Biochemist: This site on interleukin-27 subunit beta is made mostly of loops, where greasy side chains lie among polar groups. A binder must cover the former while compensating the latter for any water it displaces.

The target's sequence is: MSQRFLLSLALWASCSHGNAGTAALSQSRVRCRASRYPVAVDCSWTPLRAPNATSFIATYRLGVAAQQQSLPCLQPTPQATQCTIPDVHLFSTVPYVLNVTAVHPGGASSSLLAFVAERIIKPDPPERVRLRAAGQQLQVLWHPPASWPFPDIFSLKYRVRYRRHGASHFRQVGPIEATTFTLRTTKPHAKYCVQVSAQDLTDYGKPSDWSLPGQAEALKRD

The starting design, a 64-residue minibinder, is: GMSEEEKKEKVVRKLVRLKKALHKGKVDPEEALEIIEVQKRHNPELLERAIEEAEIEIEEEEAQ

Predicted structure:
């Protein structure tokens, strides 16, 4: 029931209007992402054919089940092409509806985006990926993304991909909840390219981009 | 799939962990309190339950 209503709202919001000389839908592409869940949703847009002196009014509301008050999506300046929703409802099936209205001397146009916060979760990549050699094993260590404020409470899981230097294909392991992984290799002294990706433990949203490749940790030589 | 009741239980557990971490000084208090205030508006019954459960768990852990 609610999913069909959400789809109907999205279809309604994306329809072109037949009114002459009036555009009901903006060509601005609006995107939202929860990369610091549950603190905020961050949204941005690319204005298409925006005239000089264009400013934006970004507002949001919580679906039809909520009071349909429009609240500001916080912009650093009126000309900014980004805004922040600081009011994240955990595990809500009620959609957010963001309205971005471009305003310029020749008129105004609007773009709408409907989303559920958990569906747009996408962490930043894991950080400080390090490689530590131990005999014929390679230990990989990393940190959760710094932008993710409570990794021990709003847990992430990780995927590790690796390949030997010169190989054409990555092998992938995971998901794992630990921030370390040990690769058992059969080739001593081989060099590896290793990257890590983070995702919400319960599979909401999308995985992060892959991290920067792992850095070799300084080793004590005997 | 996870039911709506299972999702609510996970929310309660996350809020219990957050409240306990705040009590123990293990998280940024300003950031944690802001999240709690947001959930008070959206999930007041779940937050109240989580506060009660956190208080019980804190007492049990401090009595050990």
């Amino acid at each position: 029931m609610s999913q069909r209503f959400l789809l109907s709202l999205a279809l309604w919001a994306s329809c072109s209007h037949g009114n002459a000389g009036t555009a009901a839908l903006s060509q601005s592409r609006v995107r939202c992402r929860a990369s610091r869940y549950p603190v905020a949703v961050d949204c941005s847009w690319t204005p298409l054919r925006a005239p000089n002196a264009t400013s934006f009014i970004a507002t949001y509301r919580l679906g039809v089940a909520a009071q349909q008050q429009s609240l500001p999506c916080l912009q650093p300046t009126p000309q900014a092409t980004q805004c922040t929703i600081p009011d994240v409802h955990l595990f809500s099936t009620v959609p957010y509806v963001l309205n971005v209205t471009a305003v310029h001397p020749g008129g105004a146009s609007s773009s709408l985006l409907a989303f559920v916060a958990e569906r747009i979760i996408k962490p930043d990549p894991p950080e400080r990926v390090r490689l530590r050699a131990a005999g014929q094993q390679l230990q990989v260590l990393w940190h959760p993304p710094a932008s993710w404020p409570f990794p021990d409470i709003f847990s992430l899981k990780y995927r590790v991909r690796y390949r030997r230097h010169g190989a054409s294909h990555f092998r992938q392991v995971g998901p794992i909840e630990a921030t370390t992984f040990t690769l058992r290799t059969t080739k001593p002294h081989a060099k590896y390219c290793v990257q890590v990706s983070a995702q919400d433990l319960t599979d909401y949203g999308k995985p992060s981009d892959w991290s920067l490749p792992g850095q070799a940790e300084a080793l004590k030589r005997d | 799939g996870m039911s709506e009741e299972e999702k609510k239980e996970k929310v309660v557990r996350k809020l219990v962990r957050l409240k306990k971490a705040l009590h123990k000084g293990k998280v940024d208090p300003e950031e944690a309190l802001e999240i709690i205030e947001v959930q008070k508006r959206h999930n007041p019954e779940l937050l109240e339950r989580a506060i009660e459960e956190a208080e019980i768990e804190i007492e049990e852990e401090e009595a050990q």

Structural biologist: All the structures and outcomes we discuss are computed predictions, unverified by measurement. The binder's first helix lies against target L90, F91, I153 and F154, while its second meets target P38, F150 and the stretch from D87 to L90. Each candidate carries substitutions in the binder and is compared with its parent, the best design so far.

Biochemist: Judge L18R: does predicted binding drop?

Structural biologist: Yes, it drops. L18, in the first helix, rests against target I153, and with arginine there is no reliable bound arrangement. A charge probably suits this greasy spot poorly.

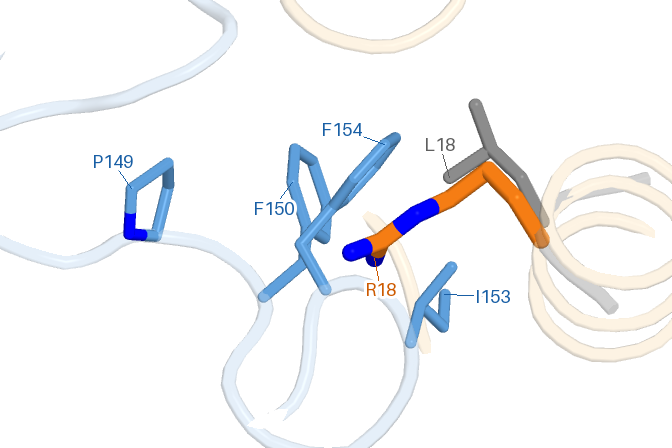
L18R overlaid on the parent's pose near target P149, F150, I153 and F154, with the old side chain gray, the new one orange and target residues blue. The close-ups each come from a single predicted structure, whose polar contacts are dashed; only those that persist from model to model count as bonds in the text.

Biochemist: Does binding get worse or better with K7R+R17L?

Structural biologist: Far better, the predictions say, and this becomes the parent. In the first helix, K7 only grazes target F91 and Y204, whereas R7 settles against F91. L17 keeps the old arginine's contact with target I153, plausibly as a better nonpolar match. Binder K10 and K14 also gain contact with F91, and K10 hydrogen-bonds to Y204. The substitutions arrive together, so neither takes sole credit.

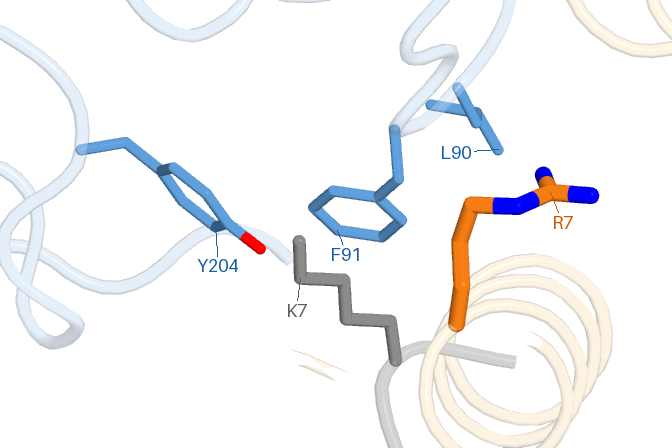
K7R with target L90, F91 and Y204.

Biochemist: Can L18M out-bind the parent?

Structural biologist: No, it is predicted to fall far short. L18 now touches target F150 as well as I153, and the methionine candidate cannot be placed with confidence. Being nonpolar seems insufficient; leucine's branched shape may matter too.

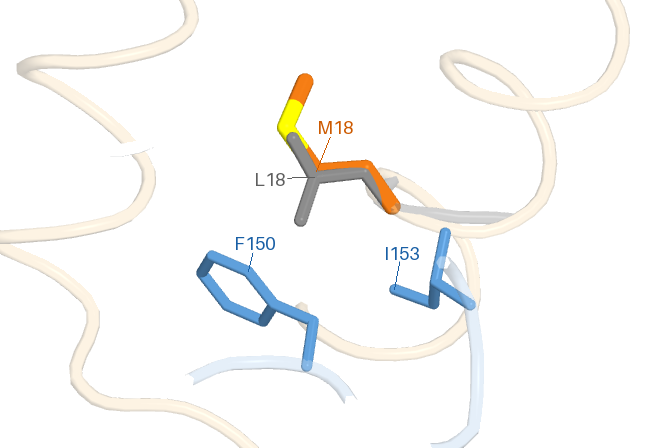
L18M overlaid on the parent's pose near target F150 and I153.

Biochemist: Is A32V a poorer binder than the parent?

Structural biologist: Yes, a far poorer one as modelled. A32, in the second helix, just brushes target F150. Valine yields no dependable complex, perhaps because its extra methyl groups lack room.

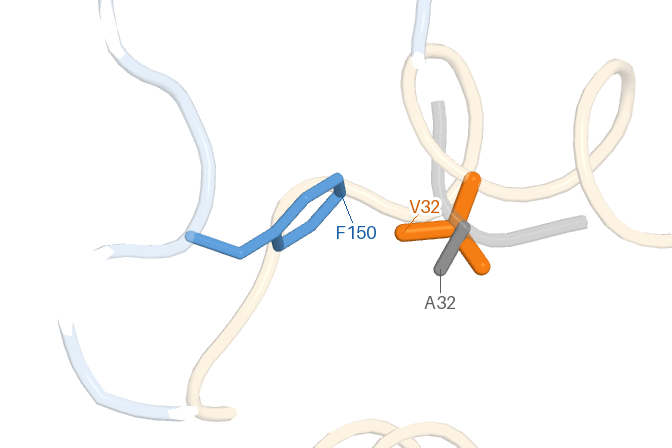
A32V overlaid on the parent's pose beside target F150.

Biochemist: True or false: Q39E would boost affinity.

Structural biologist: False; predicted affinity falls sharply. From the second helix, Q39 lies against target L90 and hydrogen-bonds to the backbone of V88 and L90. Glutamate leaves the binder's placement uncertain. It has a similar shape, but I suspect that losing the amide's hydrogen-bond donor and burying a charge are costly.

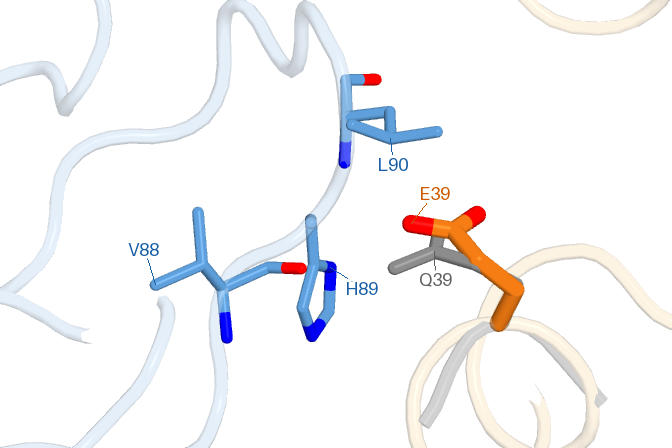
Q39E overlaid on the parent's pose near target V88, H89 and L90.

Biochemist: Judge K14Y: does binding drop?

Structural biologist: Yes, computed binding drops. K14, in the first helix, touches target F91 and F154 and hydrogen-bonds to the backbone of I153. Tyrosine reaches target P38, L90, I153 and F154, and binder E31 gains contact with target V39 and F150. That wider reach may not repay the lost hydrogen bond and F91 contact, or the cost of fitting a ring.

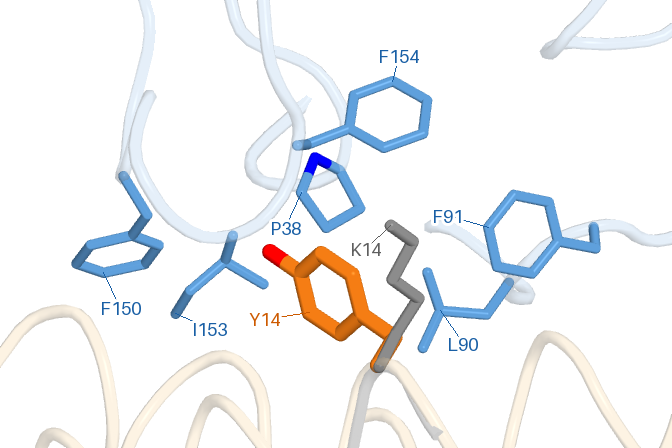
K14Y with target P38, L90, F91, F150, I153 and F154.

Biochemist: Is binding worse or better with I35W?

Structural biologist: Much worse, by prediction. I35, in the second helix, sits against target P38 and F150. Tryptophan gives no trustworthy placement, which suggests that it is too bulky there.

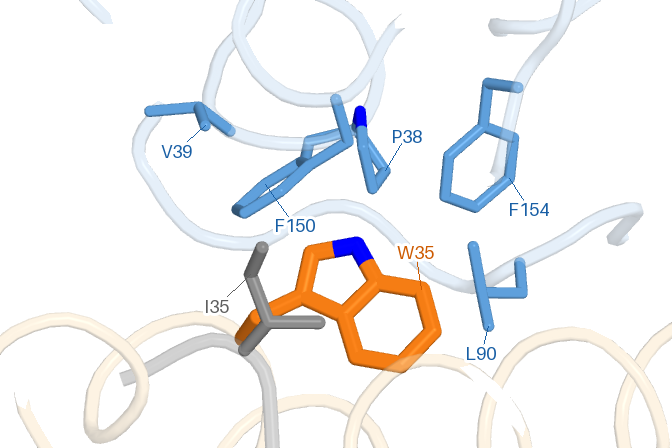
I35W overlaid on the parent's pose near target P38, V39, L90, F150 and F154.

Biochemist: Can H42Q out-bind the parent?

Structural biologist: No, its expected binding falls far short. H42, in the second helix, hydrogen-bonds to target D87 and presses against D87 and H89. With glutamine, no convincing complex emerges. Presumably a flexible amide cannot reproduce the ring's geometry.

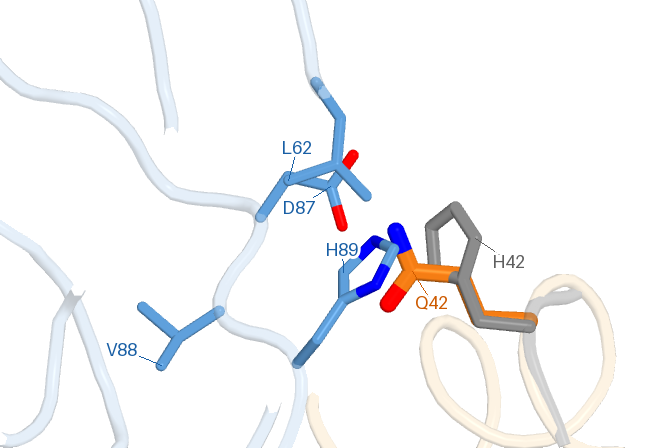
H42Q overlaid on the parent's pose near target L62, D87, V88 and H89.

Biochemist: Is K14I a poorer binder than the parent?

Structural biologist: No, it is a better one as modelled, and it becomes the parent. Isoleucine gives up lysine's hydrogen bond to the target's I153 backbone but keeps contact with F154 and, unlike tyrosine, F91. Binder R7 also reaches target T93. A compact nonpolar side chain probably suits those phenylalanines.

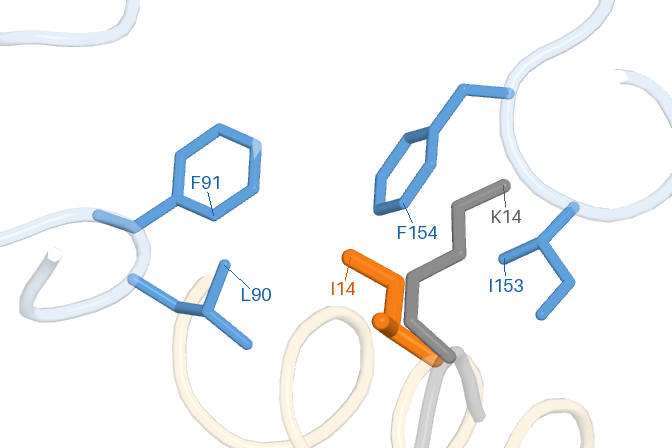
K14I with target L90, F91, I153 and F154.

Biochemist: True or false: L15F would raise affinity.

Structural biologist: False; computed affinity goes down steeply. L15, in the first helix, only skims target L90, and phenylalanine makes no lasting target contact. Binder I14 gains contact with L90, and H42 a hydrogen bond to target H89, but binder V11 loses L90 and R7 loses target T93. The larger ring may shift how the helix sits.

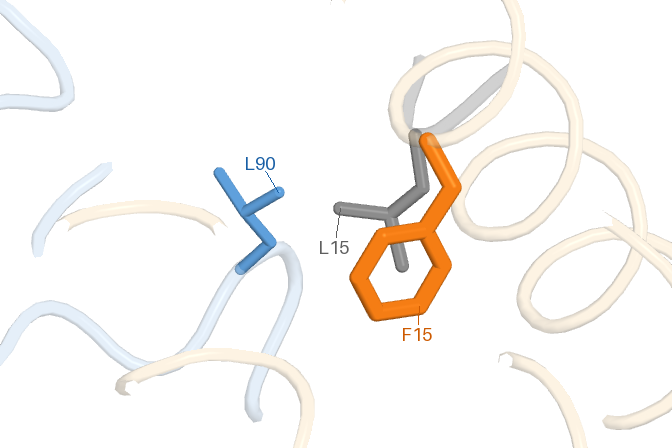
L15F with target L90.

Biochemist: Judge E31D: does binding drop?

Structural biologist: No, predicted binding holds about steady, so the parent stays. E31, in the second helix, lightly touches target V39, P149 and F150, while the shorter aspartate rests on V39. Either acid seems acceptable there.

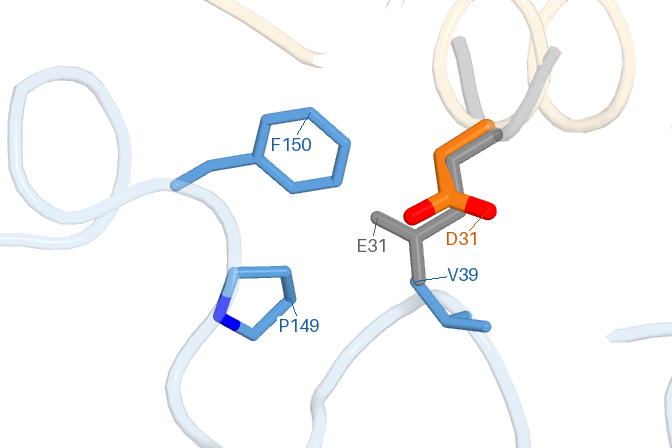
E31D with target V39, P149 and F150.

Biochemist: Does N43Q make binding worse or better?

Structural biologist: Better, by prediction, and it is carried forward. N43, in the loop after the second helix, scarcely reaches target H89 and L90. Glutamine lies against H89 and hydrogen-bonds to the L90 backbone, probably thanks to its extra methylene. Binder K10 also gains packing against target Y204.

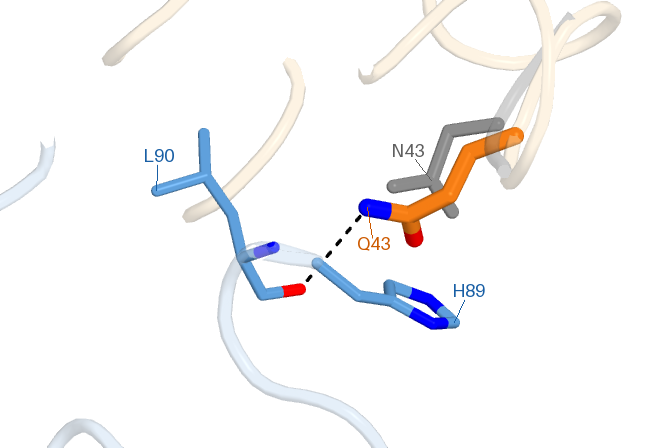
N43Q with target H89 and L90.

Biochemist: Can M2I+I35Y out-bind the parent?

Structural biologist: No, it is computed to fall far short. M2, in the binder's opening loop, touches target F91, whereas I2 finds no stable partner. Y35 keeps the old contact with target P38 but loses F150. Elsewhere, binder I14 and E31 gain target L90 and F150 respectively, while binder K10 and V38 lose target Y204 and V88. I35W hints that bulk at 35 is harmful, but the blame here cannot be apportioned.

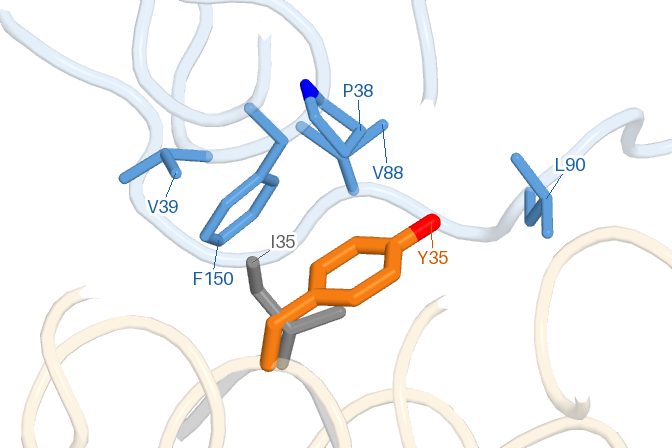
I35Y with target P38, V39, V88, L90 and F150.

Biochemist: Is R7L a poorer binder than the parent?

Structural biologist: Yes, much poorer in the prediction. In this parent, R7 lies against target F91 and T93 and hydrogen-bonds to the F91 backbone. Leucine keeps only the packing against F91, and binder V38 loses target V88. Arginine's reach and polar tip both appear useful.

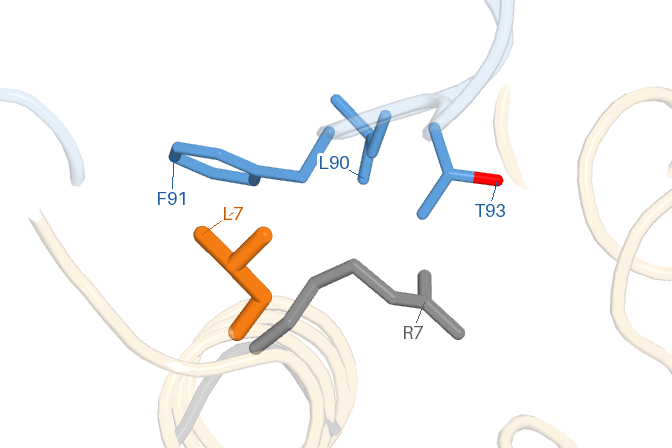
R7L with target L90, F91 and T93.

Biochemist: True or false: H42Q would boost the affinity of the current parent.

Structural biologist: False; predicted affinity again drops sharply. This time glutamine has a defined position, touching target H89 and hydrogen-bonding to its backbone and side chain. However, histidine's bond and packing with target D87 are gone, and binder V38 loses target V88. Bonds to H89 apparently cannot replace the hold on D87.

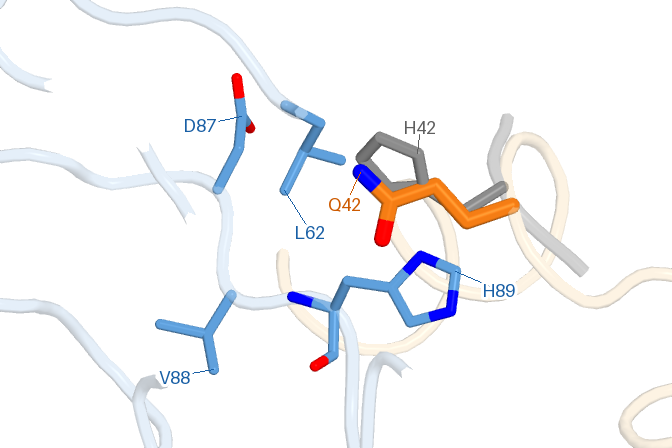
H42Q with target L62, D87, V88 and H89.

Biochemist: Which design ranks best overall?

Structural biologist: The one carrying K7R+K14I+R17L+N43Q. It has a confidently modelled interface and is predicted to bind far better than the start.

Its sequence is: GMSEEERKEKVVRILVLLKKALHKGKVDPEEALEIIEVQKRHQPELLERAIEEAEIEIEEEEAQ

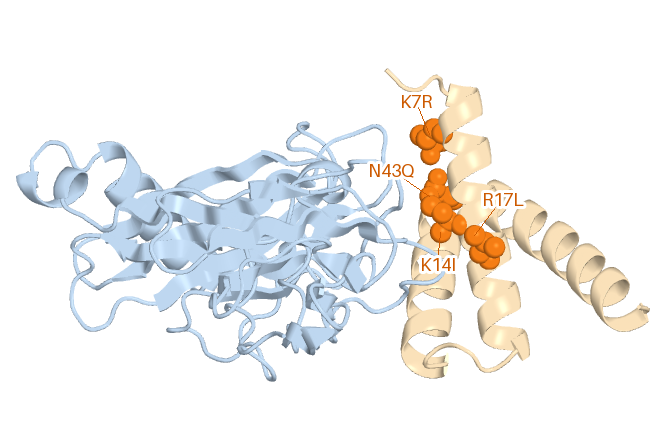
The whole final complex, with the target pale blue, the binder pale orange and the side chains that differ from the start as orange spheres.

Biochemist: So what does this target want from a binder?

Structural biologist: The predictions favor branched, nonpolar side chains over its greasy loops. Binder V11, I14 and L15 cover target L90, F91 and F154, while binder L17, L18, V27 and I35 cover target P38, F150 and I153. Binder M2 and K10 add packing around F91.

They also favor well-placed polar groups: binder R7, Q39 and Q43 bonding to the target's backbone, and H42 bonding to target D87, beside a salt bridge from binder R41. The case for V11, V27, K10 and R41 rests on contacts alone, and position 31 accepts either acid.

They disfavor aromatic bulk at binder positions 14, 15 and 35, valine for the small alanine at 32, arginine or methionine at 18, and substitutions that sacrifice the existing hydrogen bonds at 7, 39 or 42.